The surface this binder covers is a stretch of helix rich in charged side chains, the loop leading into it, and a lysine and leucine from another helix. It belongs to a DUF190 domain-containing protein from Acidobacteriota.

Target sequence: MKLMVIFLAETETHGDIPLYEALVRKLNQKGVQGASVMRGVMGFGKDHHVHRGRLFGVSDDRPVMIVAADSEENLRNVVPSLRKLAPSAPILLMDAEQL

Starting minibinder, 94 residues: GPMPEFVDLAEYADLDVNDAKQVRDFYEEVIRGALKALGESSSPEAYDRIMLDAFFQAMFFLEEKGLDTSSGKDPNAMSRKQFRALFDRLRAEQ

Here is the predicted structure of the unmutated complex.
């Protein structure tokens, strides 16, 4: 059993849809057992710019984390499809034990 | 579980994404399948779920066939807003 963790910005898009939604729907289409999207309070990436929410309706680019659990085989099989949607988003696999 | 298929995708294996009529007919058939699944429900939640499931089924399949659905530059590719408008129109016609 593995956990897949994907990091991206809330404001990234695929066409006129949020990128995080496209990724979750692709995971579902490919039969991954489950996935959750989590909105971060703040974070930074390679540019070391710290992102957080803003007041007065001006969006800041909050981090988003997607977590999916499945076999290593199933998760690795979906990676090419996820990479088409998100060419540069970090995708991590971690060991996990399902109790 | 996996996203339901609103059409038999195997029947569209040879779809030519450069043929505007074939692409439009495909969108319409996906919508007709989605409308059958929605039935006569008046639930806004059911409407949103089924309409979006249909949109993503169509978008992902057409992308696999080589259609650029992300840039807004291919006139054969519908945005989510355009797809919703077509969905609503076909729903009203039934």
């Amino acid at each position: 059993m593995k956990l897949m963790v994907i990091f991206l910005a809330e404001t990234e898009t695929h066409g006129d849809i949020p990128l995080y939604e496209a990724l979750v729907r692709k995971l579902n289409q490919k039969g991954v057992q489950g996935a959750s999207v989590m909105r971060g309070v703040m974070g930074f990436g390679k540019d070391h710019h710290v992102h957080r929410g803003r007041l007065f309706g001006v969006s800041d680019d909050r981090p988003v984390m997607i977590v999916a659990a499945d076999s290593e085989e199933n998760l690795r099989n979906v990676v090419p499809s996820l990479r088409k949607l998100a060419p540069s988003a970090p995708i991590l696999l971690m060991d996990a034990e399902q109790l | 579980g996996p996203m339901p298929e609103f059409v038999d995708l195997a029947e569209y294996a040879d779809l030519d994404v450069n043929d505007a009529k074939q692409v439009r007919d495909f969108y319409e058939e996906v919508i007709r399948g989605a409308l059958k699944a929605l039935g006569e429900s008046s639930s806004p939640e059911a409407y949103d779920r089924i309409m979006l499931d249909a949109f993503f089924q169509a978008m992902f399949f057409l992308e696999e066939k080589g259609l650029d659905t992300s840039s807004g530059k291919d006139p054969n590719a519908m945005s989510r807003k355009q797809f919703r408008a077509l969905f609503d129109r076909l729903r009203a016609e039934q």

The binder's second helix supplies most of the contacts. Its F55, F56 and M59 gather around target I17, its F60 lies against target R25, K26, Q29 and L85, and its D53 and E63 interact with target R25 and H14, respectively. From the third helix, R80 and K81 form backbone hydrogen bonds with target D16.

All structures and binding effects here are computed, not measured, and may be mistaken. Mutations always refer to the binder, and each trial is compared with the reference, the best design so far.

Q: What does D53N+E63K+R80N do?

A: It is predicted to impair binding greatly. In the reference, D53 forms a salt bridge with target R25, E63 hydrogen-bonds to target H14, and R80 contacts target D16 and I17. The variant cannot be placed reliably, and none of its three charge changes can be singled out.

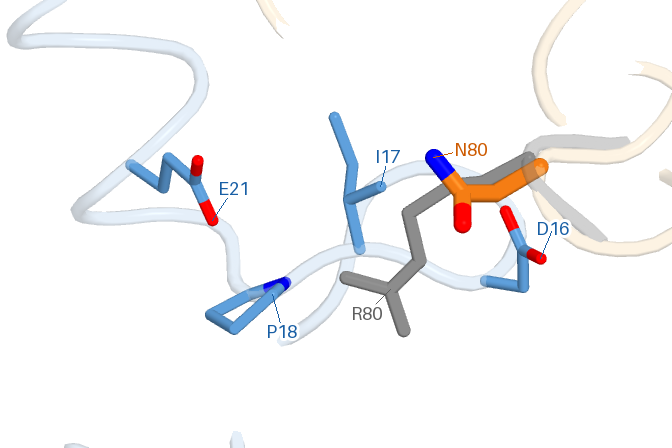
R80N, overlaid on the reference pose near target D16, I17 and E21, with the old side chain gray, the new one orange and target residues blue. These views use one predicted model apiece and draw its polar contacts as dashes; the discussion ignores those that don't recur across predictions.

Q: How does F60D fare?

A: Binding is predicted to be severely impaired. The ring that rests on target R25, K26, Q29 and L85 gives way to a small acid, and no dependable bound structure emerges. Despite their polar tips, the long target side chains probably offer a nonpolar surface here.

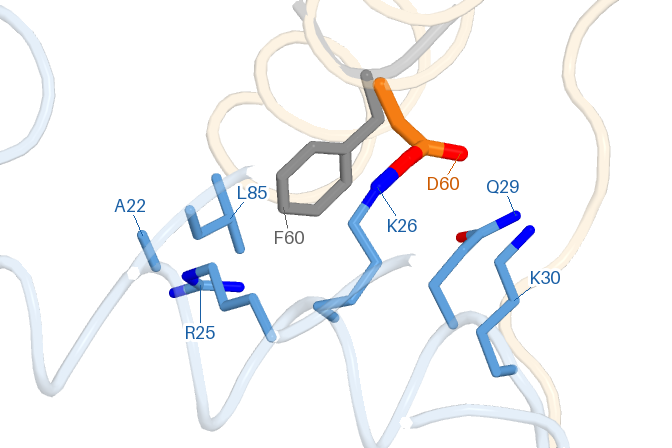
F60D beside target R25, K26, Q29 and L85.

Q: And F60I?

A: This too is predicted to impair binding greatly. Isoleucine is hydrophobic, yet the binder's placement is again uncertain. A shorter, branched side chain may be unable to span the patch from target R25 to L85 as the flat ring does.

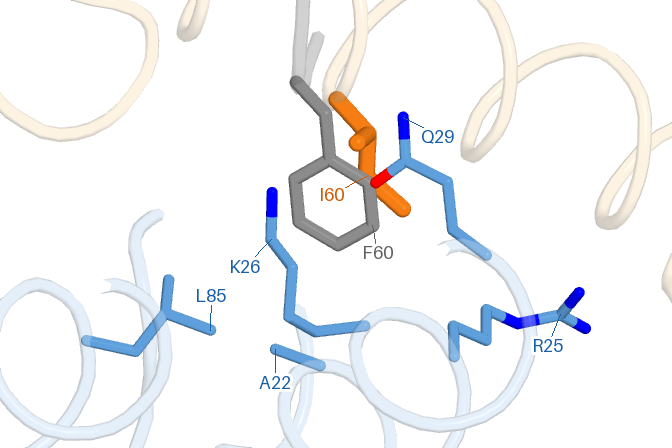
F60I among target A22, R25, K26, Q29 and L85.

Q: What comes of L52D, in the second helix?

A: It is predicted to improve binding greatly. Leucine only grazes target E21 and R25, whereas aspartate sits against R25 and forms a salt bridge with it. That pairing apparently outweighs the like charges now close together: binder D52 with target E21, and binder R80 with target R25. L52D enters the reference.

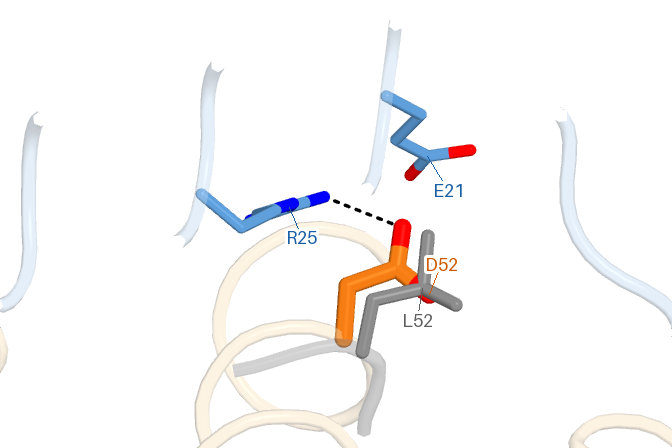
L52D next to target E21 and R25.

Q: What happens with F60K?

A: The prediction is strongly impaired binding, with no trustworthy placement. Lysine gives up the ring's broad surface and would bring a positive charge near target R25 and K26, both plausible costs.

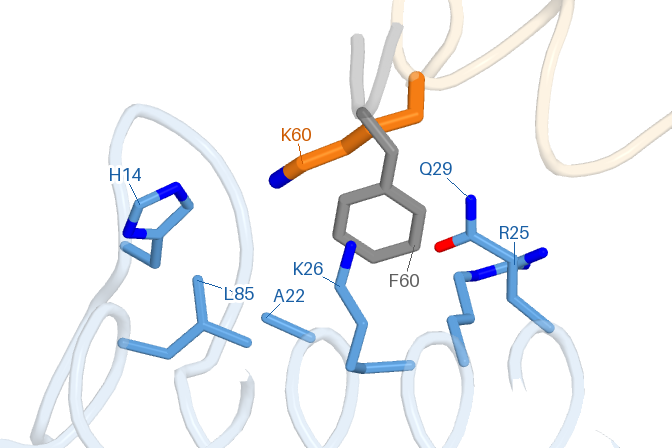
F60K with target R25, K26, Q29 and L85.

Q: How about D52V+F60W+S79D?

A: Together they are predicted to impair binding sharply. Valine still touches target R25 but cannot form the salt bridge. Tryptophan trades contact with target R25 for A22, and D79, in a binder loop, sets a negative charge beside target D16. Binder R80 also loses contact with target I17. Any of these could contribute.

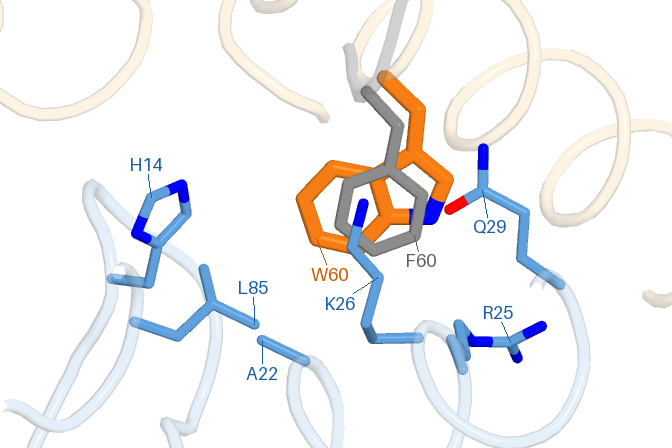
F60W amid target A22, R25, K26, Q29 and L85.

Q: What is the effect of M3I, in the N-terminal loop?

A: Predicted binding is essentially unchanged, so the reference keeps M3. Methionine leans on target Q29, while isoleucine merely brushes target N28. A hydrogen bond also appears between binder T69 and target H14, so the methionine contact may be either minor or compensated.

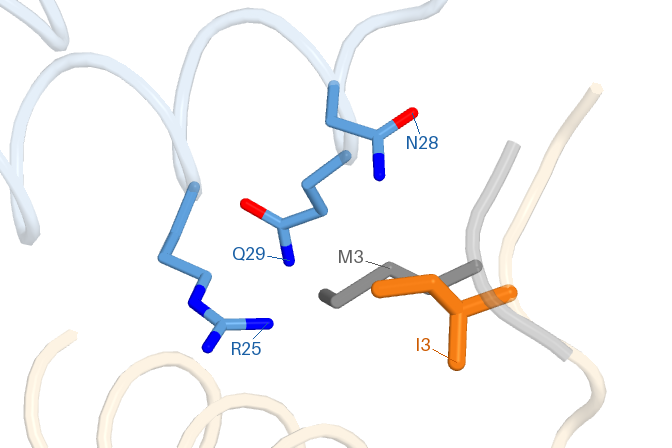
M3I near target N28 and Q29.

Q: Where does E64L lead?

A: It is predicted to impair binding heavily. Neither side chain at this second-helix position touches the target consistently. Elsewhere, binder R80 is no longer close to the like charge of target R25, which hardly sounds harmful. The contacts do not explain this result.

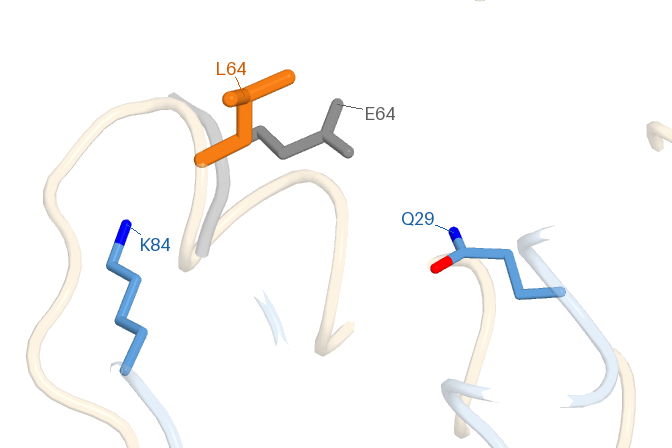
E64L with target Q29 and K84.

Q: What about G1S?

A: Binding is predicted to stay about the same, and the mutation is not kept. At the tip of the binder chain, both residues only skim target N28.

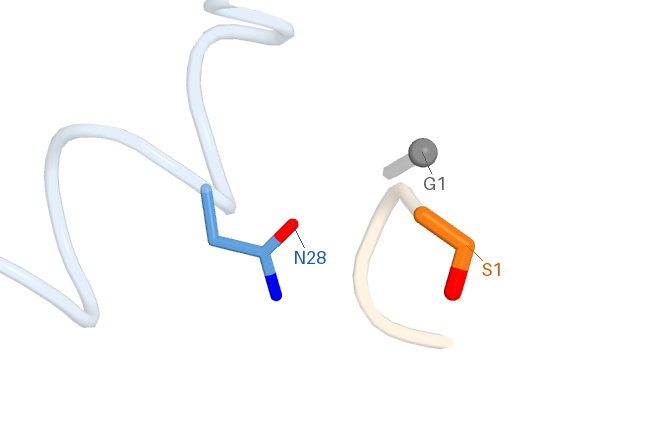
G1S beside target N28.

Q: How does E63D compare with the reference?

A: It is predicted to improve binding and is carried forward. Glutamate touches and hydrogen-bonds to target H14. Aspartate, one carbon shorter, instead makes a salt bridge and a backbone hydrogen bond with target K84, while binder T69 picks up H14. Since that T69 bond also appears with M3I, to no net benefit, the K84 pairing is the likelier explanation.

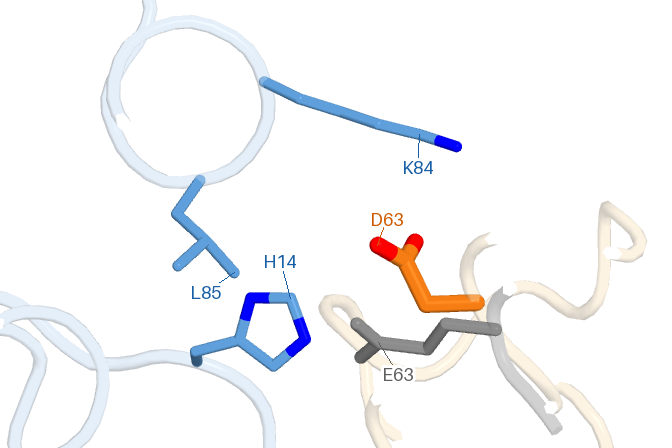
E63D with target H14, K84 and L85.

Q: What follows from F60D+S79K+R80N?

A: Greatly impaired binding is predicted, and the complex cannot be modelled with confidence. In the reference, S79 touches target D16, and R80 now has a salt bridge to target E21 that asparagine cannot supply. Losing the F60 ring may be enough, given the earlier trial of F60D alone.

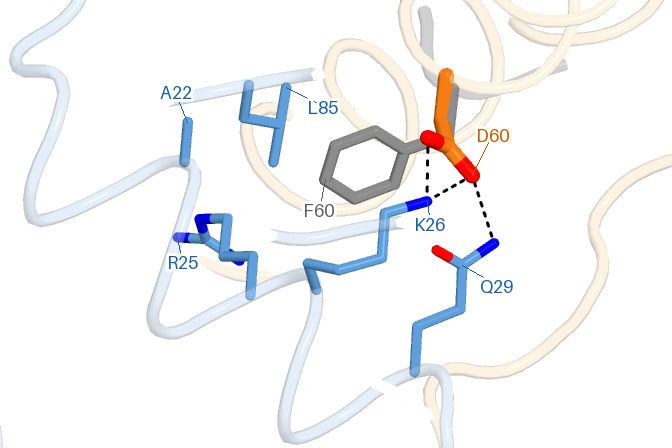
F60D near target A22, R25, K26, Q29 and L85.

Q: How does the design respond to F55M+F56H+D63R?

A: The combination is predicted to impair binding severely. It alters both phenylalanines covering target I17 and reverses the charge facing target K84. Poorer packing and repulsion are reasonable guesses, but there is no reliable structure to check them against.

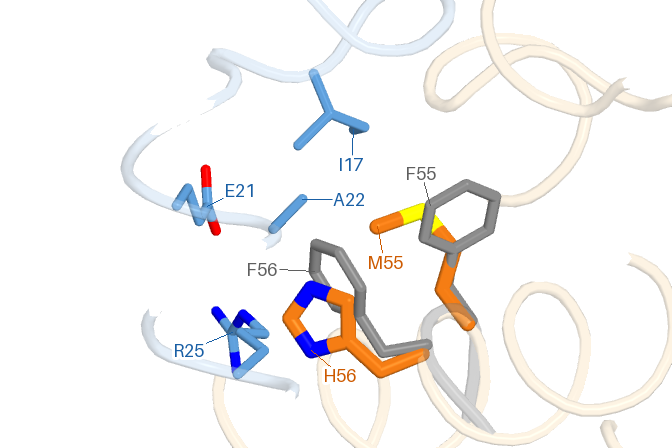
F55M and F56H, overlaid on the reference pose by target I17, E21 and R25.

Q: And F55I+F56W+D63Y, at the same positions?

A: Again, binding is predicted to be greatly impaired. I55 lets go of target I17, and Y63 lies against target H14, K84 and L85 without the salt bridge. Packing is also lost between binder D52 and target R25, and between binder M59 and target H14. W56 adds a hydrogen bond to target E21 and binder E64 pairs with K84, but these gains seem insufficient.

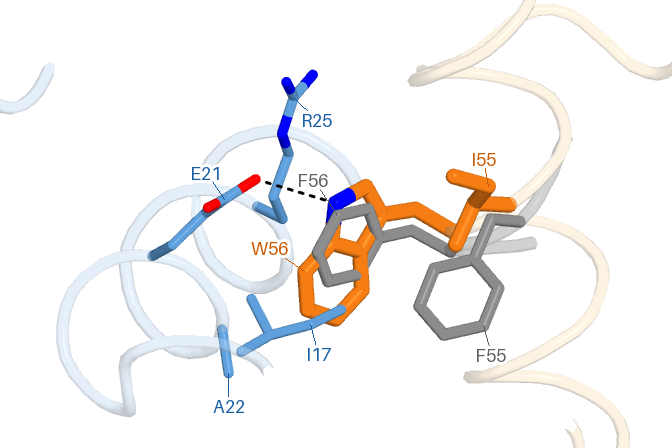
F55I and F56W with target I17, E21, A22 and R25.

Q: What does D53G+F60Q+R80Q bring?

A: It is predicted to impair binding by a wide margin, leaving no credible bound arrangement. The mutations remove the F60 ring and charges that pair with target R25 and E21. Glycine may also loosen the second helix, though the effects cannot be separated.

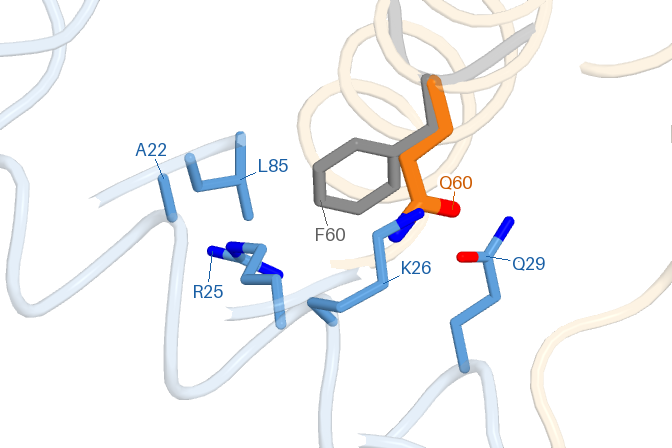
F60Q, overlaid on the reference pose near target R25, K26, Q29 and L85.

Q: What is the result of D25A+E64D+R91Y?

A: Improved binding is predicted, and all three join the reference. Binder positions 25 and 91, in the first and third helices, make no lasting target contact before or after. E64, which by now has a salt bridge to target K26, becomes an aspartate that scarcely reaches target K84. The gain has no evident source in the contacts, and no one mutation can be credited.

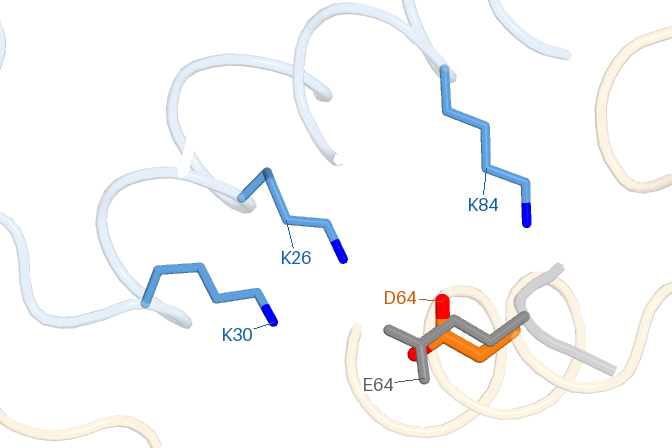
E64D with target K26, K30 and K84.

Q: How does D53Q+F60M+K81R turn out?

A: This set is predicted to impair binding greatly. Q53 disengages from target R25, and binder D52 loses its salt bridge there too. M60 keeps most of the ring's neighbours but misses target L85, while R81 retains the backbone bond to target D16. Binder M3 and F55 lose their packing as well. New salt bridges from binder D63 and D64 to target K26 apparently cannot compensate.

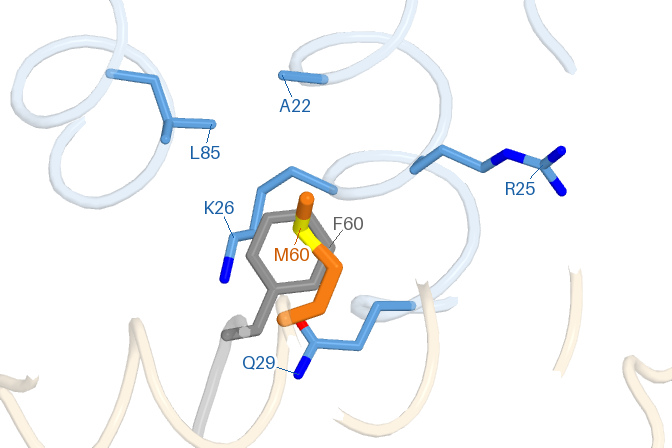
F60M among target A22, R25, K26, Q29 and L85.

Q: What does D53E do?

A: It leaves predicted binding about level, so D53 stays. The salt bridge to target R25 dwindles to a glancing contact, perhaps tolerated because binder D52 is available to pair with the same arginine.

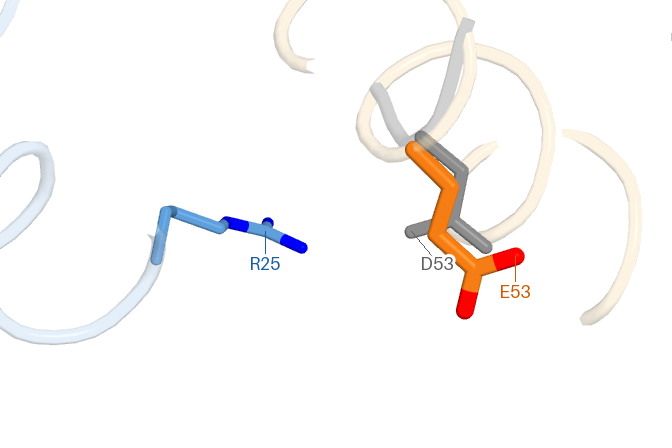
D53E beside target R25.

The best design overall carries D25A+L52D+E63D+E64D+R91Y. These mutations are predicted to improve binding greatly over the start, and the interface is modelled with confidence.

Final sequence: GPMPEFVDLAEYADLDVNDAKQVRAFYEEVIRGALKALGESSSPEAYDRIMDDAFFQAMFFLDDKGLDTSSGKDPNAMSRKQFRALFDRLYAEQ

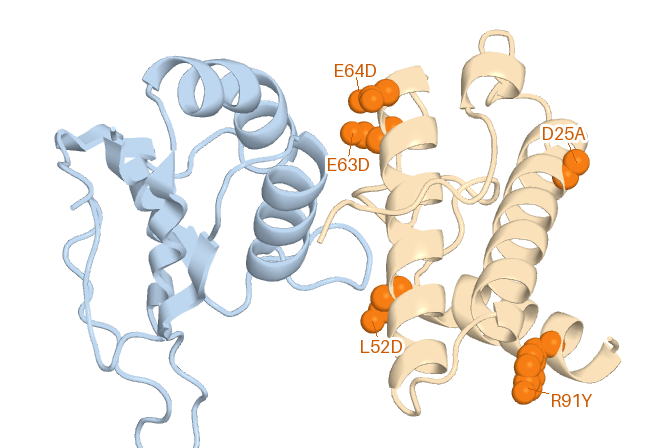
The whole final complex, with the target pale blue, the binder pale orange and side chains that differ from the start as orange spheres.

The predictions favor a binder helix with a hydrophobic centre and short acids at either end. Phenylalanine at position 60, against target R25, K26, Q29 and L85, is the clearest preference: every variant replacing it fares far worse, although tryptophan, glutamine and methionine appear only alongside other mutations. Aspartate is favored at position 52, facing target R25, and at position 63, facing target K84, while position 53 accepts either acid.

Along the target's loop, the favored design keeps binder F55, F56 and M59 around target I17, and binder R80 against target D16 and E21, though none of these is tested alone. The predictions argue against replacing the central rings, stripping the acids that face target R25, or placing leucine at binder position 64.